# Tuning an antibody against an archaeal acylphosphatase

The target is an acylphosphatase from Euryarchaeota. Our antibody Fv meets it at a site formed by a helix and neighbouring strands.

Target sequence: MKTIEIRISGRVQGVGFRACVRKIATDLGIGGEVMNLPDGKVLITATGEPVVLDKFASMLYGCPRVIIRDLSLQEIPLVRFPEFTIQRGAYQYST

Starting antibody: VH: EVQLVQSGAEVKKPGESLKISCKGSGYDVDSAILGWVRQMPGKGLEWMGIIFLYSGDARYSPSFQGQVTISADKSITTAYLQWSSLKASDTAMYYCARVSLIDPSGFSHWGQGTLVTVSS VL: DIVMTQTPLSSPVTLGQPASISCRSSQSLSPDGNNSYLYWLQQRPGQPPRLLIYEAKKLASGVPDRFSGSGAGTDFTLKISRVEAEDVGVYYCMQFRPMLATFGGGTKVEIK

This is the structural model for those sequences.
């Protein structure tokens, strides 16, 4: 089990990408979250087995209407998620 | 187990077209990312590009962009490397490899190589 | 672009003696300070490449423990504690970022 952050640039906002990400993650049994960032990127946090996370990341390139220009990955300390959710920008008030 | 089997050796003349293949087995096509590596005679390894078999999306190292075409047929778990017009400098051994973005043991599986000889 | 520089180019070694191969990258391969995204490959004569080491230090499946990797940041080392005849070949370091991978120039290990 690993937790990774994935940051994705390209034509990735306003094209149904977060819904595609959630469907793929849910079908694979991956817990985590996806959100749009203010800079136009998408941030994904996902927890699963490395082989399953590889499948997850590769399947993102098949999302319709999406153009992935760049994808960066970083391992972070393990976080468990009961499911995969879309996070919406309601959370920025404390900083 | 995971296996990558490449098409046989090729002897070609400059200006001819060529398509070589890398057929995978023993893993899920939806997770398959395959890469192509060139090794010129007596030289080191050079990364050419990758393809995501699920989507058919191919990405090239800058020096190979526009020089070759990487494609796939996911129904048979096969990636292709293709030239529209071969040059003598394309003489090399070509390897395919499995690619991993997250799995730390990625790059564990390599094809046997396809020798391409281009000479007048 | 990340440039990978290997030394030495050739490493002739007496059977049973150690060998050490250095790899330097033009940029840090340890972005989180703990994990290093560096691979070591072995290519025996007439054979395709074979994965030896991943994450700079971790042995791939089926690789004997006389092989070890070390280093972080931009400086990495592959060691063979006792060279055997089957270890003859060319060794490559490699970094992989999605869409952009580069190899070192290779180090030939041979028995003298």
């Amino acid at each position: 089990m690993k937790t990774i952050e994935i940051r994705i640039s390209g034509r990735v906002q306003g094209v149904g990408f977060r819904a595609c990400v959630r469907k793929i993650a849910t079908d694979l049994g991956i817990g985590g979250e996806v959100m749009n960032l203010p800079d136009g990127k998408v941030l994904i946090t996902a927890t699963g087995e490395p082989v399953v996370l590889d499948k997850f990341a590769s399947m993102l390139y098949g999302c319709p209407r999406v153009i992935i220009r760049d994808l960066s990955l970083q391992e972070i300390p393990l976080v468990r998620f009961p499911e995969f959710t879309i996070q919406r920008g309601a959370y920025q008030y404390s900083t | 187990e995971v296996q990558l089997v490449q098409s046989g050796a090729e002897v070609k003349k400059p200006g001819e077209s060529l398509k070589i293949s890398c057929k995978g087995s023993g893993y899920d096509v939806d997770s398959a990312i395959l890469g192509w590596v060139r090794q010129m005679p007596g030289k080191g390894l050079e990364w050419m590009g990758i393809i995501f078999l699920y989507s058919g999306d191919a990405r090239y190292s800058p020096s190979f962009q526009g020089q070759v075409t990487i494609s796939a047929d996911k129904s048979i778990t096969t990636a292709y490397l293709q030239w529209s017009s071969l040059k003598a400098s394309d003489t090399a051994m070509y390897y395919c490899a499995r690619v991993s973005l997250i799995d730390p043991s990625g790059f564990s599986h390599w094809g046997q190589g396809t020798l391409v000889t281009v000479s007048s | 672009d990340i440039v990978m520089t290997q030394t030495p180019l050739s490493s002739p070694v007496t059977l049973g003696q150690p060998a050490s191969i250095s790899c330097r990258s033009s940029q840090s391969l340890s972005p989180d300070g703990n994990n290093s995204y560096l691979y070591w490959l072995q290519q025996r004569p007439g054979q395709p490449p074979r994965l030896l080491i991943y994450e700079a230090k971790k042995l791939a499946s089926g690789v004997p423990d006389r092989f070890s990797g070390s280093g972080a940041g931009t400086d990495f080392t592959l060691k063979i504690s006792r060279v055997e005849a089957e270890d003859v070949g060319v060794y490559y370091c490699m970094q992989f970022r999605p869409m952009l991978a580069t190899f070192g120039g290779g180090t030939k290990v041979e028995i003298k």

All structures and binding effects here are computed predictions, not measurements. H: and L: mark the antibody's heavy and light chains, each numbered sequentially, and unprefixed residues belong to the target. Each mutant is built on and compared with the working design, the best so far, which only an improvement replaces.

## 1. H:Phe52Ile

Problem: In CDR-H2, H:Phe52 rests against Ser58 and Tyr61. What happens with isoleucine?

Solution: The mutant is more likely to bind, by the model, and becomes the working design. Isoleucine keeps both contacts, while H:Ser31 reaches Asp54 and L:Pro98 reaches Leu71. A smaller hydrophobe may seat better against the helix.

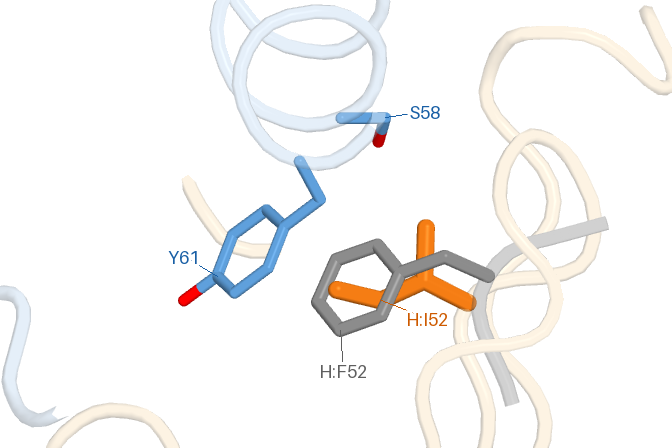
H:Phe52Ile beside Ser58 and Tyr61, with the old side chain gray, the new orange and the target blue. The close-ups each come from a single predicted structure, whose polar contacts are dashed; only those that persist from model to model count as bonds in the text.

## 2. H:Leu101Thr + L:Asp32Ile

Problem: In CDR-H3, the H:Leu101 backbone hydrogen-bonds to Asp54, while CDR-L1's L:Asp32 grazes Gln74. How do threonine and isoleucine fare?

Solution: Predicted binding becomes far less likely. No reliable pose emerges, so contacts cannot explain why.

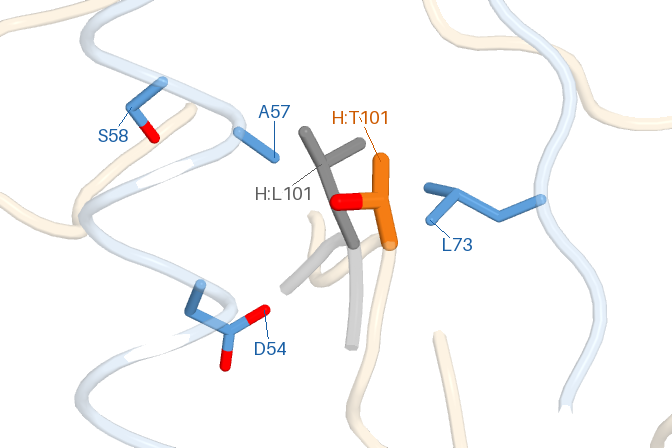
H:Leu101Thr with Asp54, Ala57 and Ser58.

## 3. H:Asp103Arg + L:Asp32Thr

Problem: H:Asp103 bonds to Asp54 through its backbone, bringing like charges close, and L:Asp32 skims Gln74. What if both aspartates go?

Solution: The model rates binding far less likely. Arginine forms a salt bridge with Glu75 but sits against positive Lys2, and several helix contacts disappear. One repulsion may have replaced another.

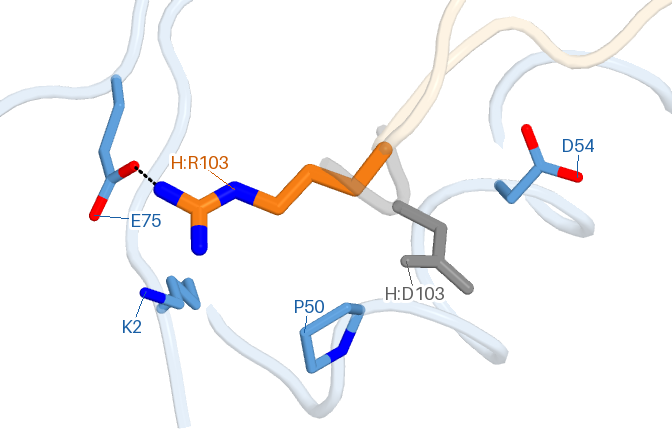
H:Asp103Arg with Lys2, Asp54 and Glu75.

## 4. H:Ile102Val + L:Tyr37Arg + L:Pro98Val

Problem: H:Ile102 nestles among Ile4, Pro50, Leu53, Asp54 and Leu73. L:Tyr37 hydrogen-bonds to Leu73's backbone, and L:Pro98 touches Leu71. What does replacing all three do?

Solution: The prediction hardly moves. H:Val102 keeps isoleucine's partners, while both light-chain positions loosen their contact. New polar links elsewhere to Glu75 and Lys2 may compensate.

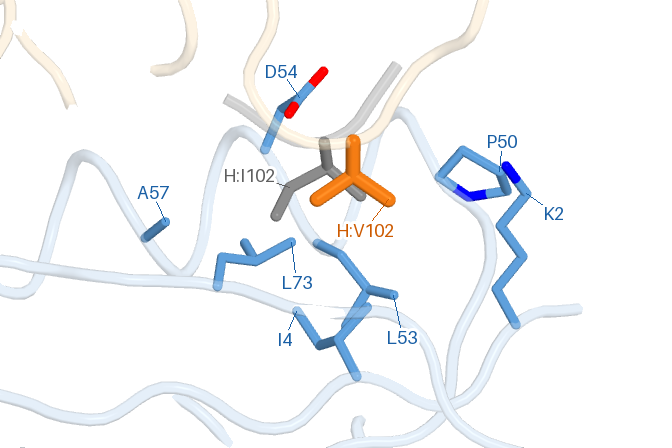
H:Ile102Val with Ile4, Leu53 and Leu73.

## 5. H:Arg59Tyr + H:Ile102Tyr + L:Asp32Ser

Problem: H:Arg59 hydrogen-bonds to the backbones of Ile68 and Arg69, H:Ile102 covers the Ile4 patch, and L:Asp32 brushes Gln74. Do two tyrosines and a serine suit?

Solution: This mutant is less likely to bind, by the model. H:Tyr102 keeps the patch and bonds to Glu75, but H:Tyr59 trades the backbone bonds for contact with Tyr61, plausibly part of the cost.

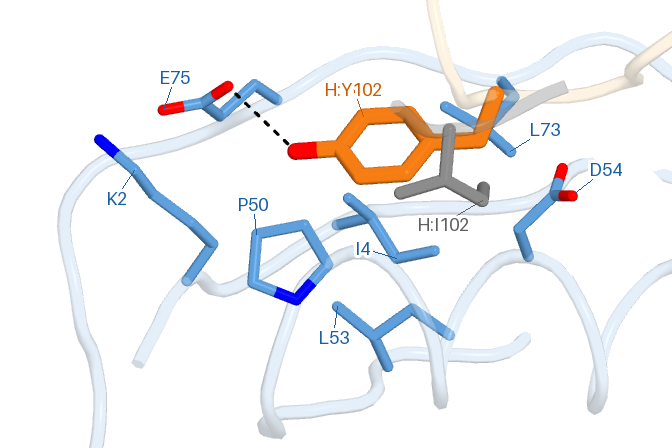
H:Ile102Tyr with Ile4, Leu53 and Glu75.

## 6. H:Ile102Val + L:Pro31Asp

Problem: H:Ile102 sits on the Ile4 patch, and L:Pro31 has no stable partner. What do valine and aspartate bring?

Solution: Modelled binding is about as likely as before. Valine loses Leu73, and aspartate finds nothing to hold.

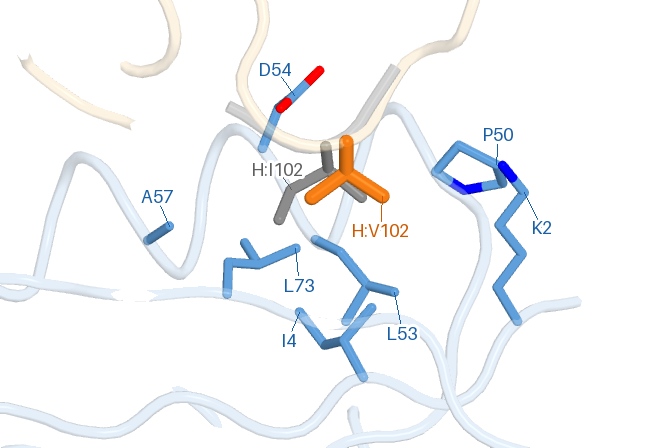
H:Ile102Val with Ile4, Asp54 and Leu73.

## 7. H:Ser55Ala + L:Gly33Phe + L:Tyr37Arg

Problem: H:Ser55 touches Tyr61, L:Gly33 makes no lasting contact, and L:Tyr37 bonds to Leu73's backbone. How does this trio fare?

Solution: Binding is predicted to be more likely, and all three substitutions carry forward. Alanine retains Tyr61, phenylalanine meets Gln74, and arginine has no steady partner. The ring's added surface may help, though its effect is not isolated.

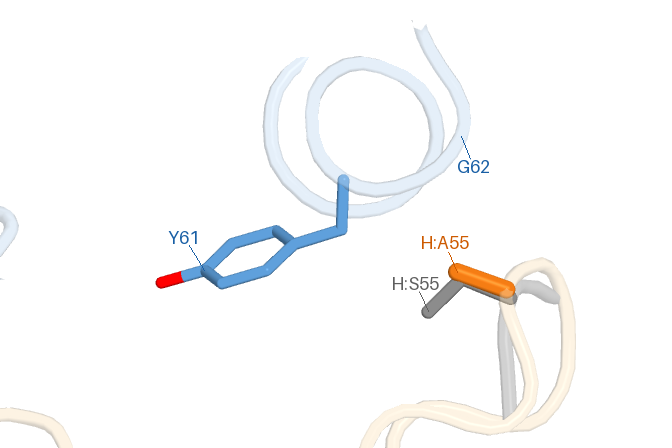
H:Ser55Ala with Tyr61 and Gly62.

## 8. L:Met99Leu

Problem: In CDR-L3, L:Met99 just reaches Tyr61. Does leucine make a difference?

Solution: The model sees little change. Leucine leans on Tyr61 while H:Asp57 leaves it, perhaps an even trade.

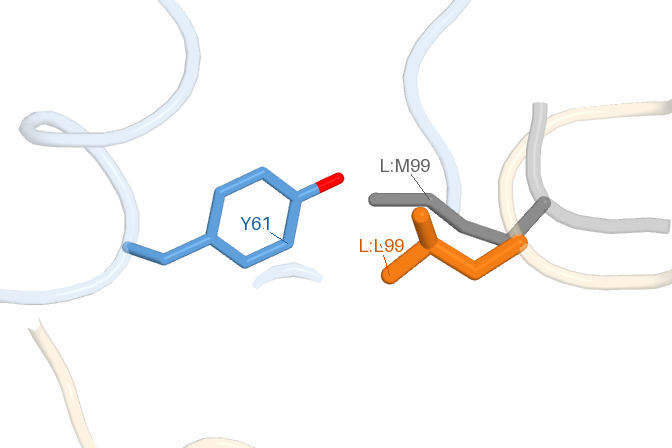
L:Met99Leu with Tyr61.

## 9. H:Ile52Leu + H:Ile102Val

Problem: H:Ile52 contacts Ser58 and Tyr61, and H:Ile102 contacts Ile4, Leu53, Asp54 and Leu73. Do conservative swaps matter here?

Solution: The pair is less likely to bind, by the model. Leucine only grazes Ser58, and its loop neighbours lose Tyr61 and Gly62. Since valine is tolerated in other mutants, leucine's different branching is the likelier cause.

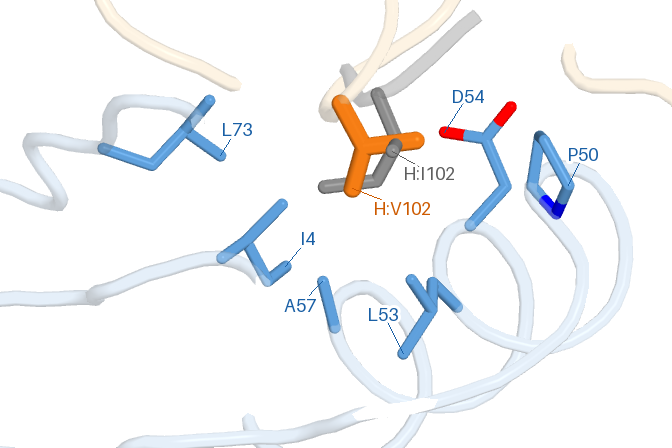
H:Ile102Val with Ile4, Leu53 and Leu73.

## 10. H:Ile102Val + L:Pro31Asp

Problem: H:Ile102 still covers the Ile4 patch, and L:Pro31 still lacks a partner. What does mutant 6's pair do in the current working design?

Solution: The model finds binding more likely, so both substitutions stay. The pose shifts: L:Asp31 meets Ser72, L:Asp32 meets Arg7, valine releases Leu73, and Lys55 passes from CDR-H1 to H:Tyr54. Mutant 7's substitutions probably make this arrangement accessible.

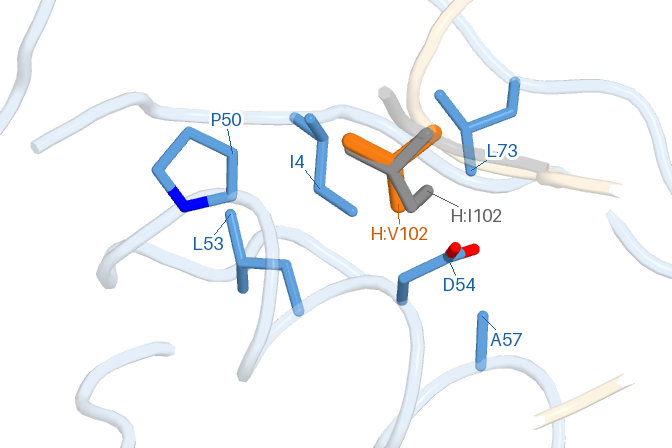
H:Ile102Val with Ile4, Leu53 and Asp54.

## 11. H:Leu101His

Problem: H:Leu101 now lies against Ala57 and Ser58. How does histidine compare?

Solution: By the model, it is far less likely to bind. Histidine hydrogen-bonds to Tyr61, but H:Ile52 loses Ser58 and H:Val102 loses Ile4. The polar ring seems to disturb the surrounding packing.

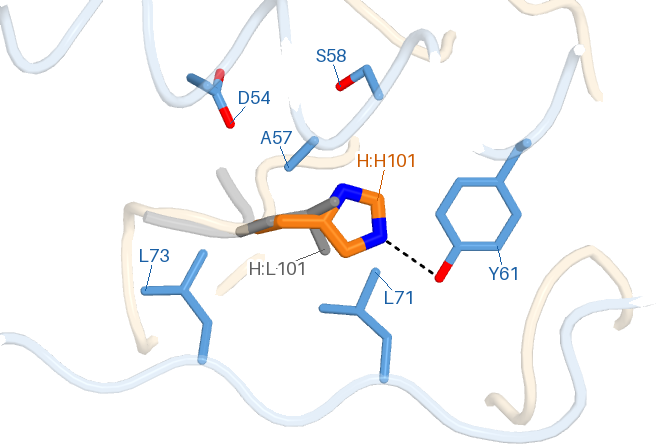
H:Leu101His with Ala57, Ser58 and Tyr61.

## 12. H:Tyr54Val + H:Leu101Tyr

Problem: H:Tyr54 covers Lys55 and Met59, and H:Leu101 covers Ala57 and Ser58. What if one shrinks and the other grows?

Solution: The computed likelihood of binding falls sharply. H:Val54 scarcely reaches Met59, and H:Tyr101 lies against Tyr61 and Leu71. The neighbouring contacts lost with histidine vanish again, suggesting that rings fit poorly here.

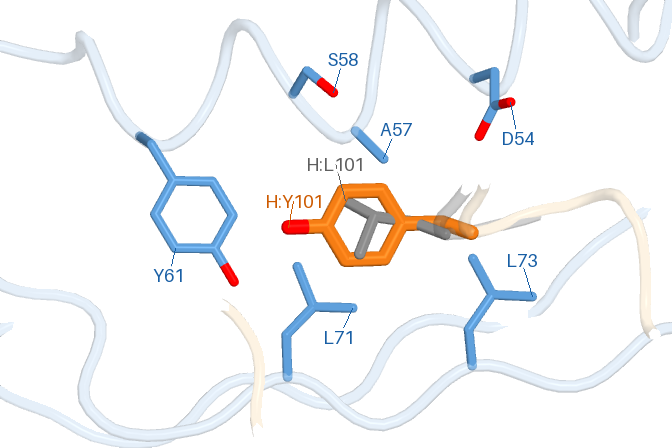
H:Leu101Tyr with Ala57, Tyr61 and Leu71.

## 13. H:Asp30Glu

Problem: In CDR-H1, H:Asp30 no longer holds the target. Does a longer acid change anything?

Solution: Predicted binding stays about level. Glutamate finds no stable partner either.

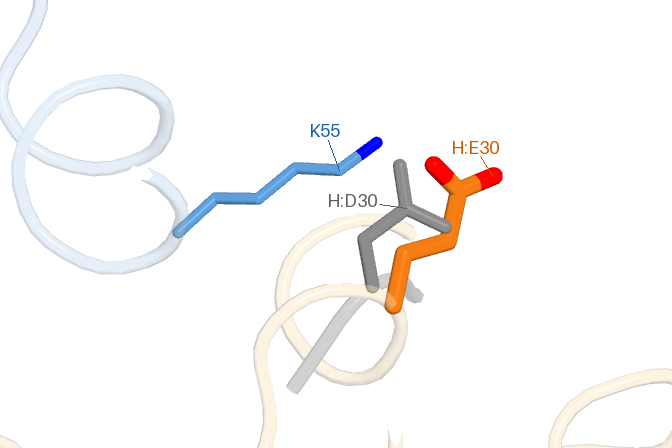
H:Asp30Glu with Lys55.

## 14. H:Pro104Val + L:Pro98Ile

Problem: H:Pro104 makes no steady contact, and L:Pro98 brushes Tyr61 and Leu71. What follows from replacing these CDR3 prolines?

Solution: The mutant is predicted to be less likely to bind. Neither newcomer engages the target, and packing elsewhere on Ile4, Lys55 and Ser58 is lost. The prolines, perhaps chiefly H:Pro104, may support loop shape.

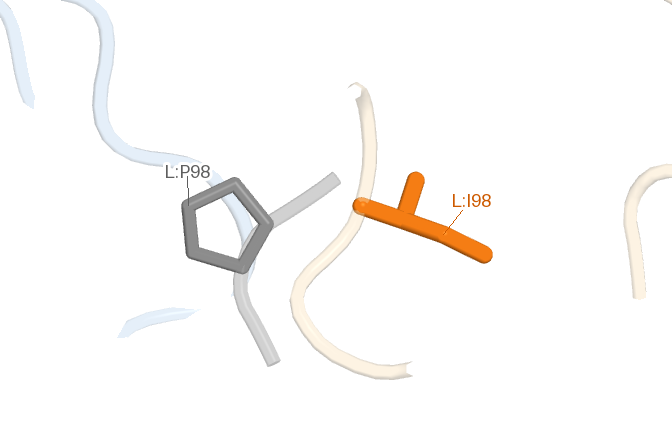
L:Pro98Ile, with the old binder overlaid on the new pose and no target residue close enough to draw.

## 15. L:Phe33Tyr

Problem: L:Phe33 now spans Glu5, Arg7, Ser72, Leu73 and Gln74. What does a hydroxyl do?

Solution: Binding remains about equally likely in the model. Tyrosine keeps those contacts and hydrogen-bonds to Glu5 and Arg7, which may only repay the cost of shedding water.

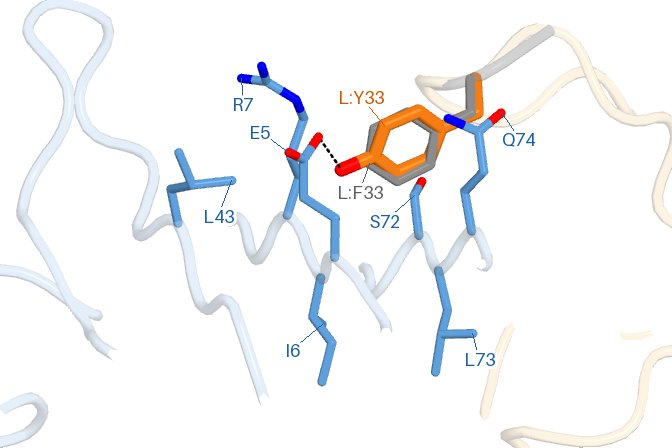
L:Phe33Tyr with Glu5, Arg7 and Gln74.

## 16. H:Ser31Ala + L:Pro98Ile + L:Leu100Ser

Problem: H:Ser31 and L:Leu100 lack stable partners, and L:Pro98 skims Tyr61 and Leu71. How does changing them play out?

Solution: The prediction is essentially unchanged. L:Ile98 gains Arg69, possibly offsetting the contacts with Asp70 that L:Arg37 and L:Arg97 lose.

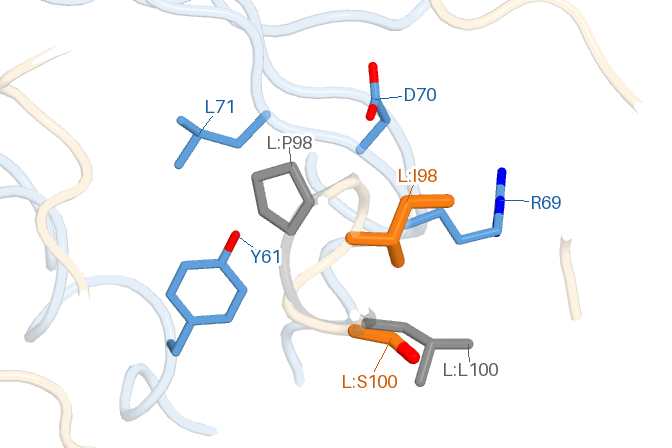
L:Pro98Ile + L:Leu100Ser with Tyr61, Arg69, Asp70 and Leu71.

## 17. H:Tyr54Glu + L:Asp32His + L:Pro98Phe

Problem: H:Tyr54 rests on Lys55 and Met59. L:Asp32 touches Arg7 and Ser72 and pairs with Lys41, while L:Pro98 grazes Tyr61 and Leu71. What do these replacements do?

Solution: This mutant is far less likely to bind, by the model. Glutamate keeps tyrosine's partners and phenylalanine reaches Asp70, but histidine drops the Lys41 salt bridge and L:Arg37 loses Asp70 and Leu71. Broken charge pairs probably contribute.

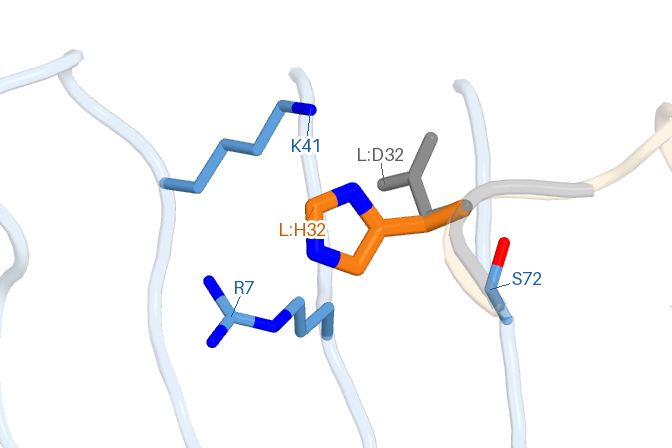
L:Asp32His with Arg7, Lys41 and Ser72.

## What this target wants

Mutant 10 is the overall best, predicted to be far more likely to bind than the starting antibody. It carries H:Phe52Ile + H:Ser55Ala + H:Ile102Val + L:Pro31Asp + L:Gly33Phe + L:Tyr37Arg.

Final antibody: VH: EVQLVQSGAEVKKPGESLKISCKGSGYDVDSAILGWVRQMPGKGLEWMGIIILYAGDARYSPSFQGQVTISADKSITTAYLQWSSLKASDTAMYYCARVSLVDPSGFSHWGQGTLVTVSS VL: DIVMTQTPLSSPVTLGQPASISCRSSQSLSDDFNNSRLYWLQQRPGQPPRLLIYEAKKLASGVPDRFSGSGAGTDFTLKISRVEAEDVGVYYCMQFRPMLATFGGGTKVEIK

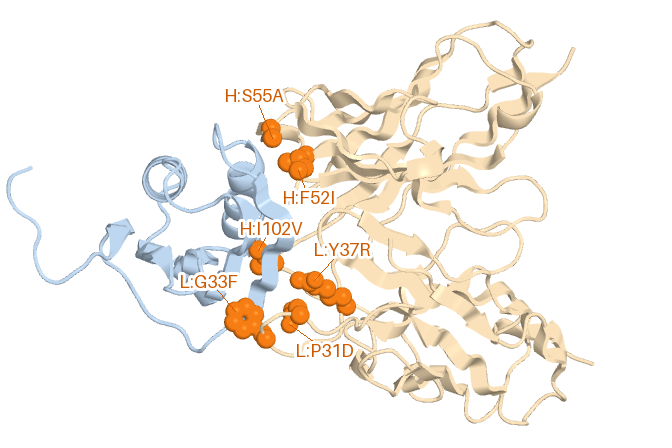
The final complex, with the target pale blue, the binder pale orange and the changed side chains as orange spheres.

Along the helix, the predictions favor compact hydrophobes: H:Ile52 on Ser58, H:Leu101 on Ala57 and Ser58, and H:Val102 against Ile4 and Leu53. CDR-H3 hydrogen bonds anchor Asp54, while the H:Tyr54 ring covers Lys55 and Met59.

Across the strands, they favor an aromatic ring, L:Phe33 or tyrosine, and complementary charges: L:Asp32 for Lys41 and L:Arg37 for Asp70. L:Asp31 adds contact with Ser72, though its pairing with H:Val102 helps only once mutant 7's substitutions are present.

They disfavor replacing H:Leu101 with a ring and, on the less direct evidence of combined substitutions, putting leucine in place of H:Ile52 or removing L:Asp32 or H:Pro104. In these models, an extra hydrogen bond or salt bridge does not make up for disturbed packing on the helix.